A binder for this site on a bacterial DUF397 domain-containing protein has to satisfy two kinds of chemistry at once. An exposed strand offers backbone groups for hydrogen bonding, while the side chains around it mix greasy and aromatic surfaces with amides and acids. All complexes here are models, and every binding outcome is predicted from them, not measured.

The target sequence is MADHKHNHSADEVKTATIAETDNFMIWTAEDGEGETTYNLELGNVTLHFFKEEWDEFLKLVRSIKK

The starting antibody Fv is VH: QVQLQESGPGLVKPSETLSLTCTVSGGAKMRRNMYFGWIRQPPGKGLEWIGSIQVGGSTYYNPSLKSRVTISVDTSKNQFSLKMNSMTAADTAVYYCARILIEIFLGSGGLISQYFAYWGQGTLVTVSS VL: QSALTQPPSVSGAPGQRVAISCTGSSANIGSGIVIHWYQQLPRTAPKLLIYGGIFRASGVPDRFSGSQSGTSASLVITGLQPEDEADYFCQSFDSSTGRFVFGTGTKVTVL

Co-folded model of the target and the binder:
Amino acid sequence: MADHKHNHSADEVKTATIAETDNFMIWTAEDGEGETTYNLELGNVTLHFFKEEWDEFLKLVRSIKK
Amino acid sequence: QVQLQESGPGLVKPSETLSLTCTVSGGAKMRRNMYFGWIRQPPGKGLEWIGSIQVGGSTYYNPSLKSRVTISVDTSKNQFSLKMNSMTAADTAVYYCARILIEIFLGSGGLISQYFAYWGQGTLVTVSS
Amino acid sequence: QSALTQPPSVSGAPGQRVAISCTGSSANIGSGIVIHWYQQLPRTAPKLLIYGGIFRASGVPDRFSGSQSGTSASLVITGLQPEDEADYFCQSFDSSTGRFVFGTGTKVTVL
Repeated sequence: MADHKHNHSADEVKTATIAETDNFMIWTAEDGEGETTYNLELGNVTLHFFKEEWDEFLKLVRSIKK
Repeated sequence: QVQLQESGPGLVKPSETLSLTCTVSGGAKMRRNMYFGWIRQPPGKGLEWIGSIQVGGSTYYNPSLKSRVTISVDTSKNQFSLKMNSMTAADTAVYYCARILIEIFLGSGGLISQYFAYWGQGTLVTVSS
Repeated sequence: QSALTQPPSVSGAPGQRVAISCTGSSANIGSGIVIHWYQQLPRTAPKLLIYGGIFRASGVPDRFSGSQSGTSASLVITGLQPEDEADYFCQSFDSSTGRFVFGTGTKVTVL
């Protein structure tokens, strides 16, 4: 079971932007113990996902019918 | 970039009502579910949250001030306001307005937090006879 | 009066590491409540520095980092610079009441 309930880093968090549009952004943060957070910025709110929740969200988005 | 600017009188007499306005510019028009707040700082002292407002929603107040504070919003003017009754010398402070942003941590039960992302420059309010 | 306690002051020479603690009860920190940090340069408004416990705000140098464990959070400045001389405040939010709490504040002096 992935136990990714809080950050563990005291000294260093590595970040990377992985997607963006004019107004929205997805970026990742990895703490010193290798735990990754996927961060979805939607202007007023930022949603923070651990890997498990992120994969489920992507599965949902890929299922959108046109 | 979002900009906030406080306006109002710098001097208020004891027992009178303080009225301040914050004008929000440089971003999207003020709309439902945006959050804004008021914070004050007595000279040489720490920060005290006064209250916050969700546009089209609830207003929240520091319990120690709630009986004499009202926060309101006028979306047509991109403004929100603070009224504080019964001012005393203890209310002398720099008053800041701020834009509040929200965080939701979806792992581990959906933890929610809020923070003051953008601040006005502040306006000194002195309570003196 | 605040439920979040910080040391009144810390100091360090240029290039050194300083740490600022922010301590509260489990209702403020250790119950899954995250801590945000603000920098206030002399005679200026506070500015967001760290949000969500660990995320640097836009334009904040890598030498600033945040962490938290239990009922305590920490802001660390490495490679201390003269321009880091400022007041630093932590802040929590209680989603059940909609209340914000600021820490007592810490003055950082660069020697």

Numbering runs sequentially along each chain, and binder residues are marked VH or VL. At the start, CDR-H3 lies along the target's strand, with VH I102, I104 and L106 hydrogen bonding backbone to backbone with target N44, T46 and H48. From CDR-L2, VL F55 rests against target W27, A29 and H48. Each design is compared with the baseline, the best design so far, which is initially this Fv.

What happens when VH I102K puts a positive charge in CDR-H3? The design ranks level with the baseline, which stays. The binder shifts, but lysine keeps isoleucine's backbone bonds to target N44 and T46 and its contact with V45. Lysine's hydrocarbon stem can plausibly stand in for a greasy side chain.

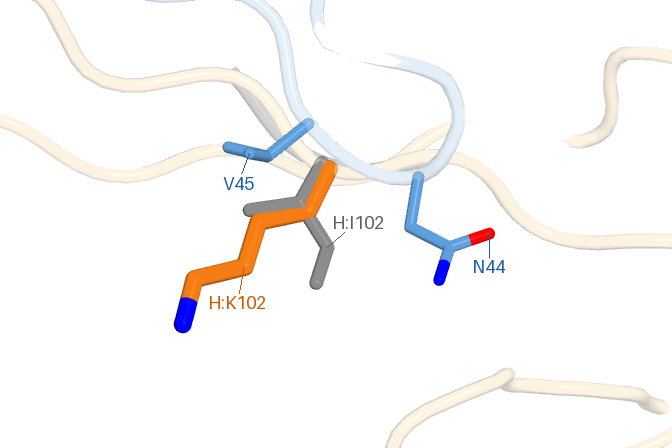
VH I102K beside target N44 and V45, with the old side chain gray, the new one orange and target residues blue. Only one of the repeated predictions is pictured each time, with dashes for its possible hydrogen bonds; only those that persist from model to model count as bonds in the text.

How does VH G107L, further along the loop, fare? It ranks lower and is dropped. Glycine only grazes target H48, F50 and E53, and with leucine the complex cannot be modelled reliably. The loop may need glycine's small size or its freedom to bend, though there are no dependable new contacts to tell which.

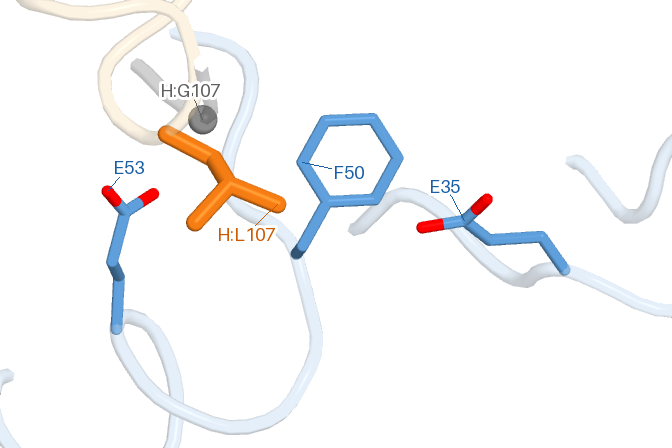
VH G107L with target E35, F50 and E53.

What about a neutral, polar side chain, as in VH I102Q? The edit is predicted to be harmless, and the baseline stands. The binder again moves while retaining the backbone bonds to target N44 and T46 and the contact with V45. Since isoleucine, lysine and glutamine perform alike, this position probably contributes mainly through its backbone.

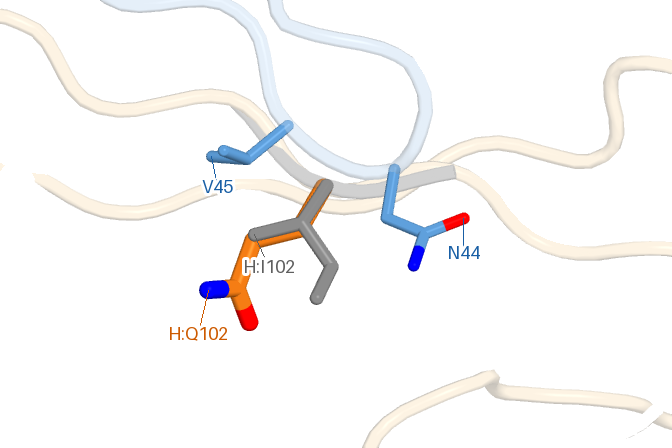
VH I102Q with target N44 and V45.

What does the large ring of VH L106W do in CDR-H3? It is predicted to be harmful, so leucine stays. Leucine bonds to the backbone of target H48 and lies against F49, whereas the tryptophan design finds no trustworthy placement. A broad, rigid ring may be hard to fit where the two backbones meet.

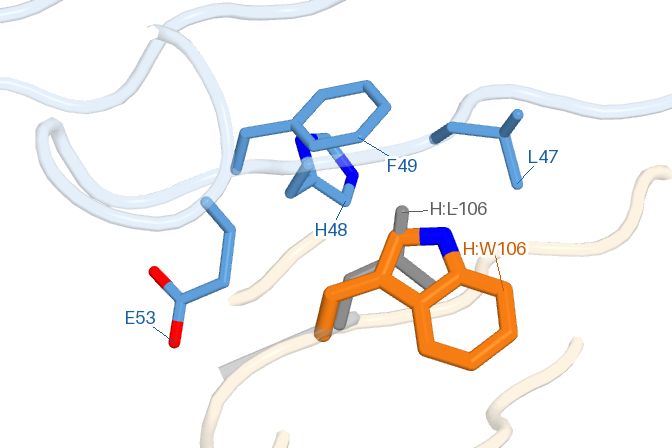
VH L106W with target L47, H48, F49 and E53.

How does VH I104V, which trims one carbon from a CDR-H3 side chain, compare? It ranks about the same and is not adopted. Isoleucine covers target V45 and L47, while valine loses V45 but keeps L47 and the backbone bonds to T46 and H48. Both residues are branched at the beta carbon and suit strands, which may matter more than the extra reach.

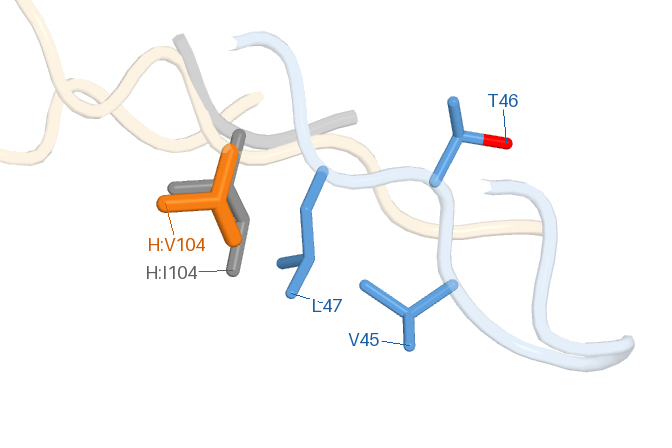
VH I104V with target V45, T46 and L47.

What follows from VH S108L, also in CDR-H3? The design ranks higher and becomes the baseline. Serine has no lasting contact with the target, but leucine settles against F50. Covering that aromatic ring with a nonpolar side chain likely extends the hydrophobic interface beyond the paired strands.

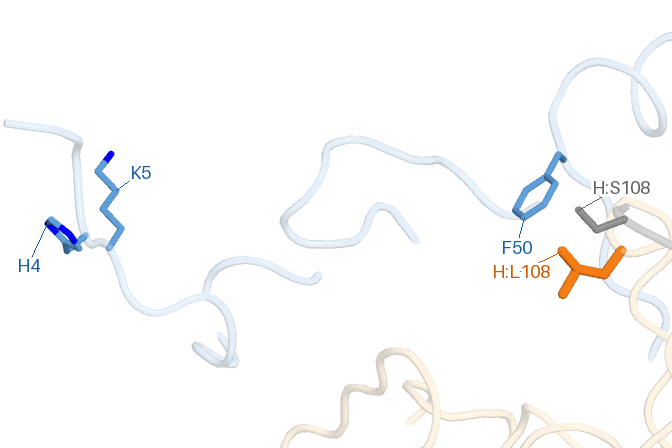
VH S108L with target H4, K5 and F50.

How does VH L106I, an exchange of isomers, turn out? It is predicted to be helpful and is carried forward with VH S108L. Isoleucine retains leucine's backbone bond to target H48 and its contact with F49, and now also nestles against H48 and E53. Branching nearer the backbone seems to fit this surface better, and may steady the strand shape.

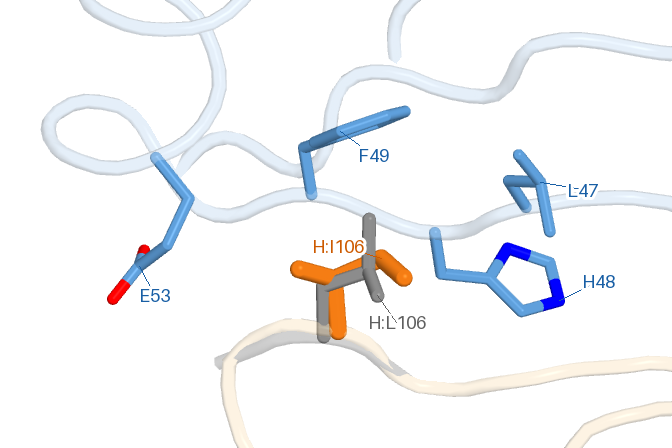
VH L106I with target L47, H48, F49 and E53.

What does VH M34E, an acid in CDR-H1, bring? This design ranks higher, so the edit joins the baseline. Methionine only brushes target N44, whereas glutamate sits against it, and VH R99 loses its hydrogen bond to the same asparagine. A polar neighbor may suit the amide better, but this trade of contacts does not fully explain the gain.

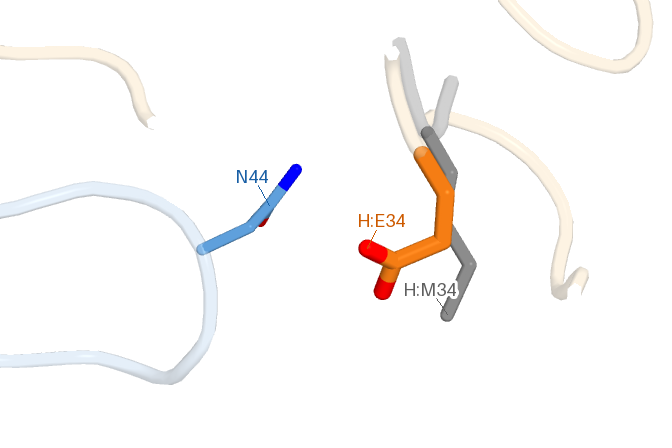
VH M34E with target N44.

What is the effect of adding a hydroxyl in CDR-L3 with VL F93Y? The ranking is essentially unchanged, and the edit is left out. Neither ring holds a contact with the target. Elsewhere, VL D62 comes up against target E12, a meeting of two acids that brings no evident benefit.

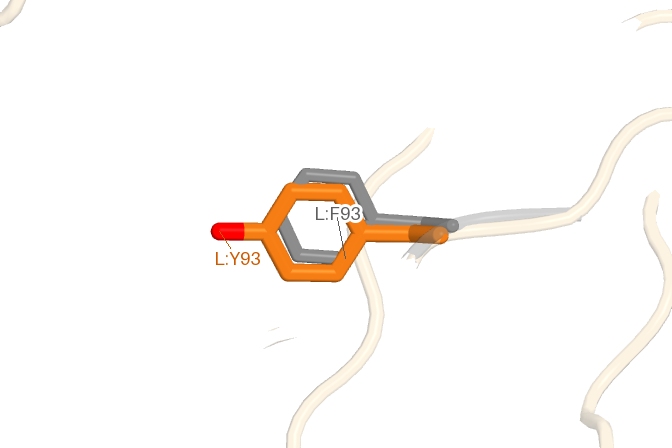
VL F93Y, with no target residue near enough to draw.

And the same exchange in CDR-H1, VH F36Y? It is predicted to be harmless, leaving the baseline as it is. Neither phenylalanine nor tyrosine engages the target, so the hydroxyl apparently has nothing to add to the interface.

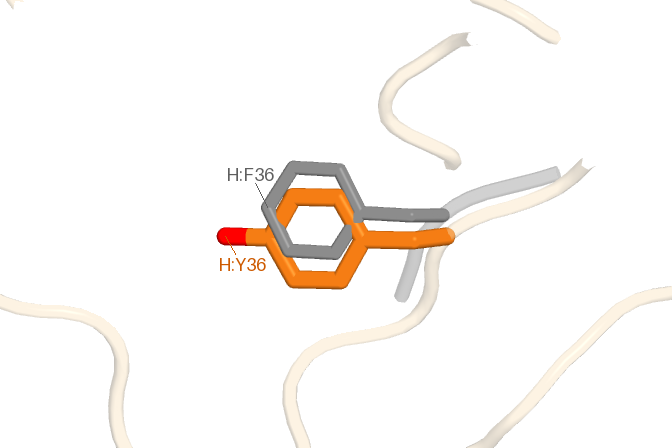
VH F36Y, with no target residue in drawing range.

How does VL I54K, a positive charge in CDR-L2, perform? It ranks alongside the baseline and is not kept. Isoleucine only skims target V13 in the baseline, while lysine lies against it and forms a salt bridge with D31. An exposed ion pair often does little more than repay the cost of displacing water, which may be why the added contacts yield no gain.

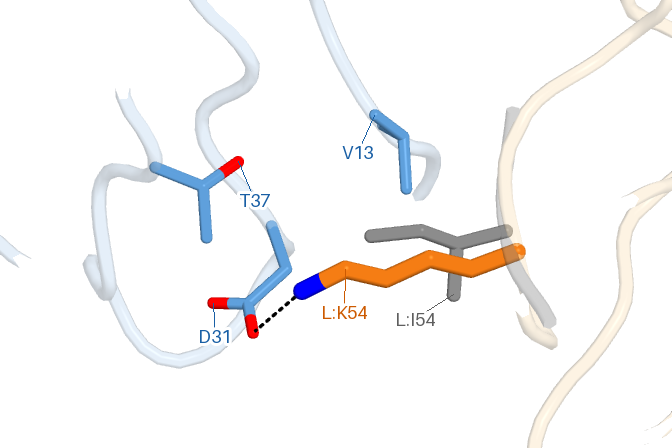
VL I54K with target V13, D31 and T37.

What comes of the framework edit VL Y51L? The design ranks lower, and tyrosine is retained. Tyrosine lightly touches target W27 and E41, but leucine loses touch with the target and the binder shifts. Such faint contacts are an incomplete explanation, and the ring may also brace the neighboring loops.

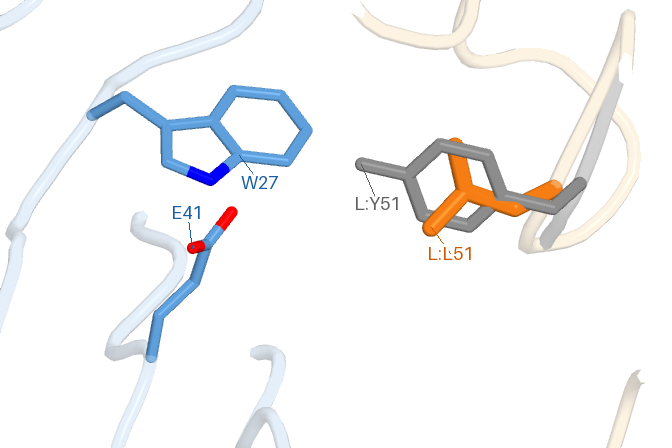
VL Y51L with target W27 and E41.

What if VL I29S places a small polar residue in CDR-L1? The edit is predicted to be harmless, and the baseline holds. Neither residue has a persistent target contact, although the binder repositions and VL R56 loses its hydrogen bond to the backbone of target V13. That bond appears dispensable, at least in this design.

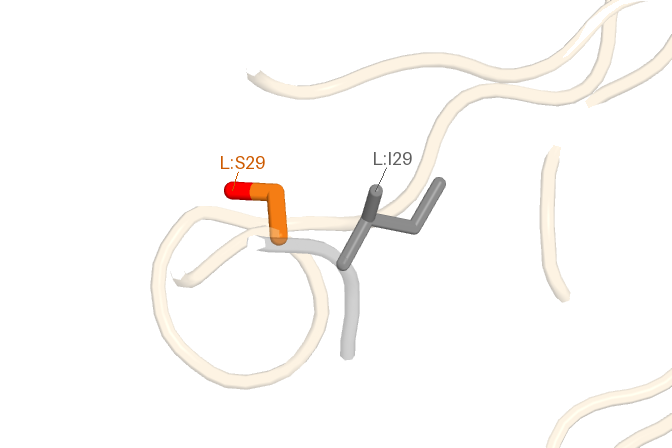
VL I29S, with no target residue close enough to show.

How does VH R99I, which removes a charge at the base of CDR-H3, rank? It comes out about even and is set aside. Since VH M34E, arginine has had only a glancing contact with target N44, and isoleucine has none that lasts. There is probably little left to lose at this position.

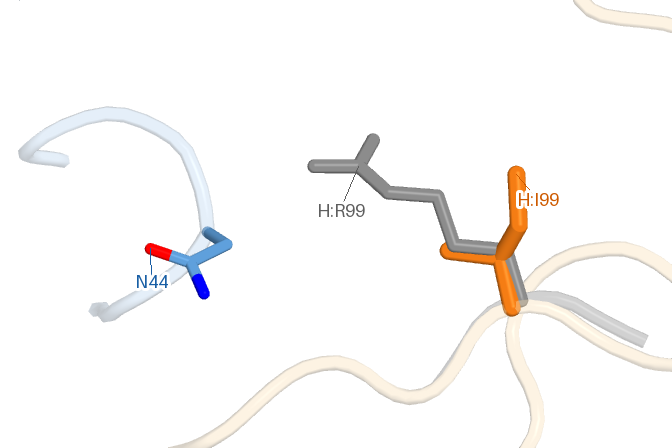
VH R99I with target N44.

What happens when VH F105V swaps a CDR-H3 ring for a small branched side chain? The design ranks far lower and is discarded. Phenylalanine lies against target H48, while valine contacts F50 instead, with the binder displaced. The broad ring likely helps seat the loop on the histidine, a job that valine's liking for strands cannot make up for.

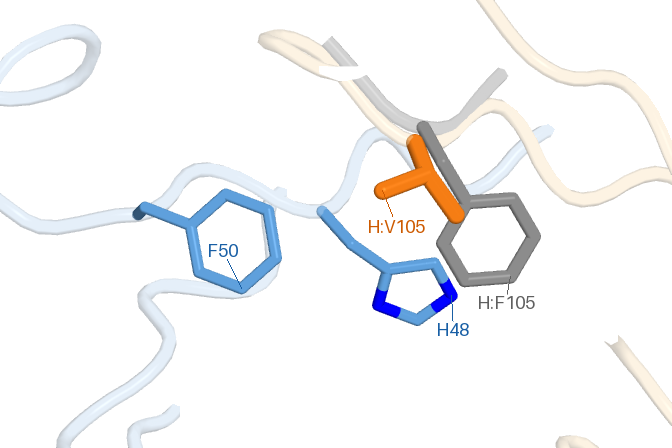
VH F105V with target H48 and F50.

How does the polar ring of VH I106H fare? It is predicted to be very harmful, so isoleucine remains. Histidine keeps the backbone bond to target H48 and the contacts with F49 and E53, but no longer nestles against H48, and the binder moves. Taken with the tryptophan result, this suggests a position suited to branched aliphatic side chains, where rings fit poorly even if much of the contact survives.

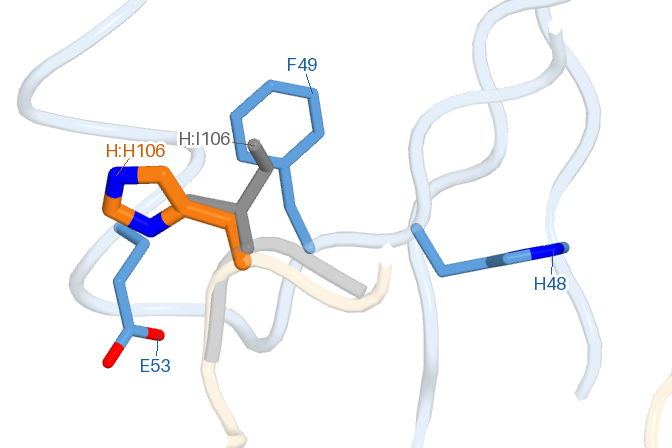
VH I106H with target H48, F49 and E53.

The best design overall combines VH M34E/L106I/S108L. It ranks far higher than the starting Fv, and its interface is modelled with confidence.

Its sequence is VH: QVQLQESGPGLVKPSETLSLTCTVSGGAKMRRNEYFGWIRQPPGKGLEWIGSIQVGGSTYYNPSLKSRVTISVDTSKNQFSLKMNSMTAADTAVYYCARILIEIFIGLGGLISQYFAYWGQGTLVTVSS VL: QSALTQPPSVSGAPGQRVAISCTGSSANIGSGIVIHWYQQLPRTAPKLLIYGGIFRASGVPDRFSGSQSGTSASLVITGLQPEDEADYFCQSFDSSTGRFVFGTGTKVTVL

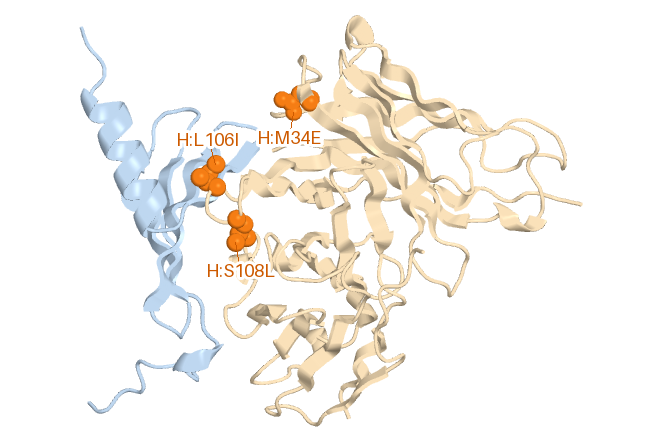
The whole final complex, with the target pale blue, the binder pale orange and side chains that differ from the start as orange spheres.

For this target, the predictions favor a CDR-H3 that pairs its backbone with target N44, T46 and H48 through VH 102, 104 and 106. VH 102 accepts isoleucine, lysine or glutamine, and VH 104 takes isoleucine or valine over target L47. The neighboring positions are choosier, favoring phenylalanine at VH 105 against target H48, isoleucine at VH 106 against H48, F49 and E53, glycine at VH 107, and leucine at VH 108 against F50.

Around that core, the models prefer glutamate to methionine at VH 34, beside target N44, and tyrosine to leucine at VL 51. VH E103 hydrogen bonds to target H48 and VL F55 covers W27, A29, T37 and H48, though neither is tested by an edit. The predictions argue against rings at VH 106, bulk at VH 107 and shrinking VH 105. They also give no reason to pursue the salt bridge to target D31, or to edit the positions tried that make no target contact in CDR-L1 and CDR-L3.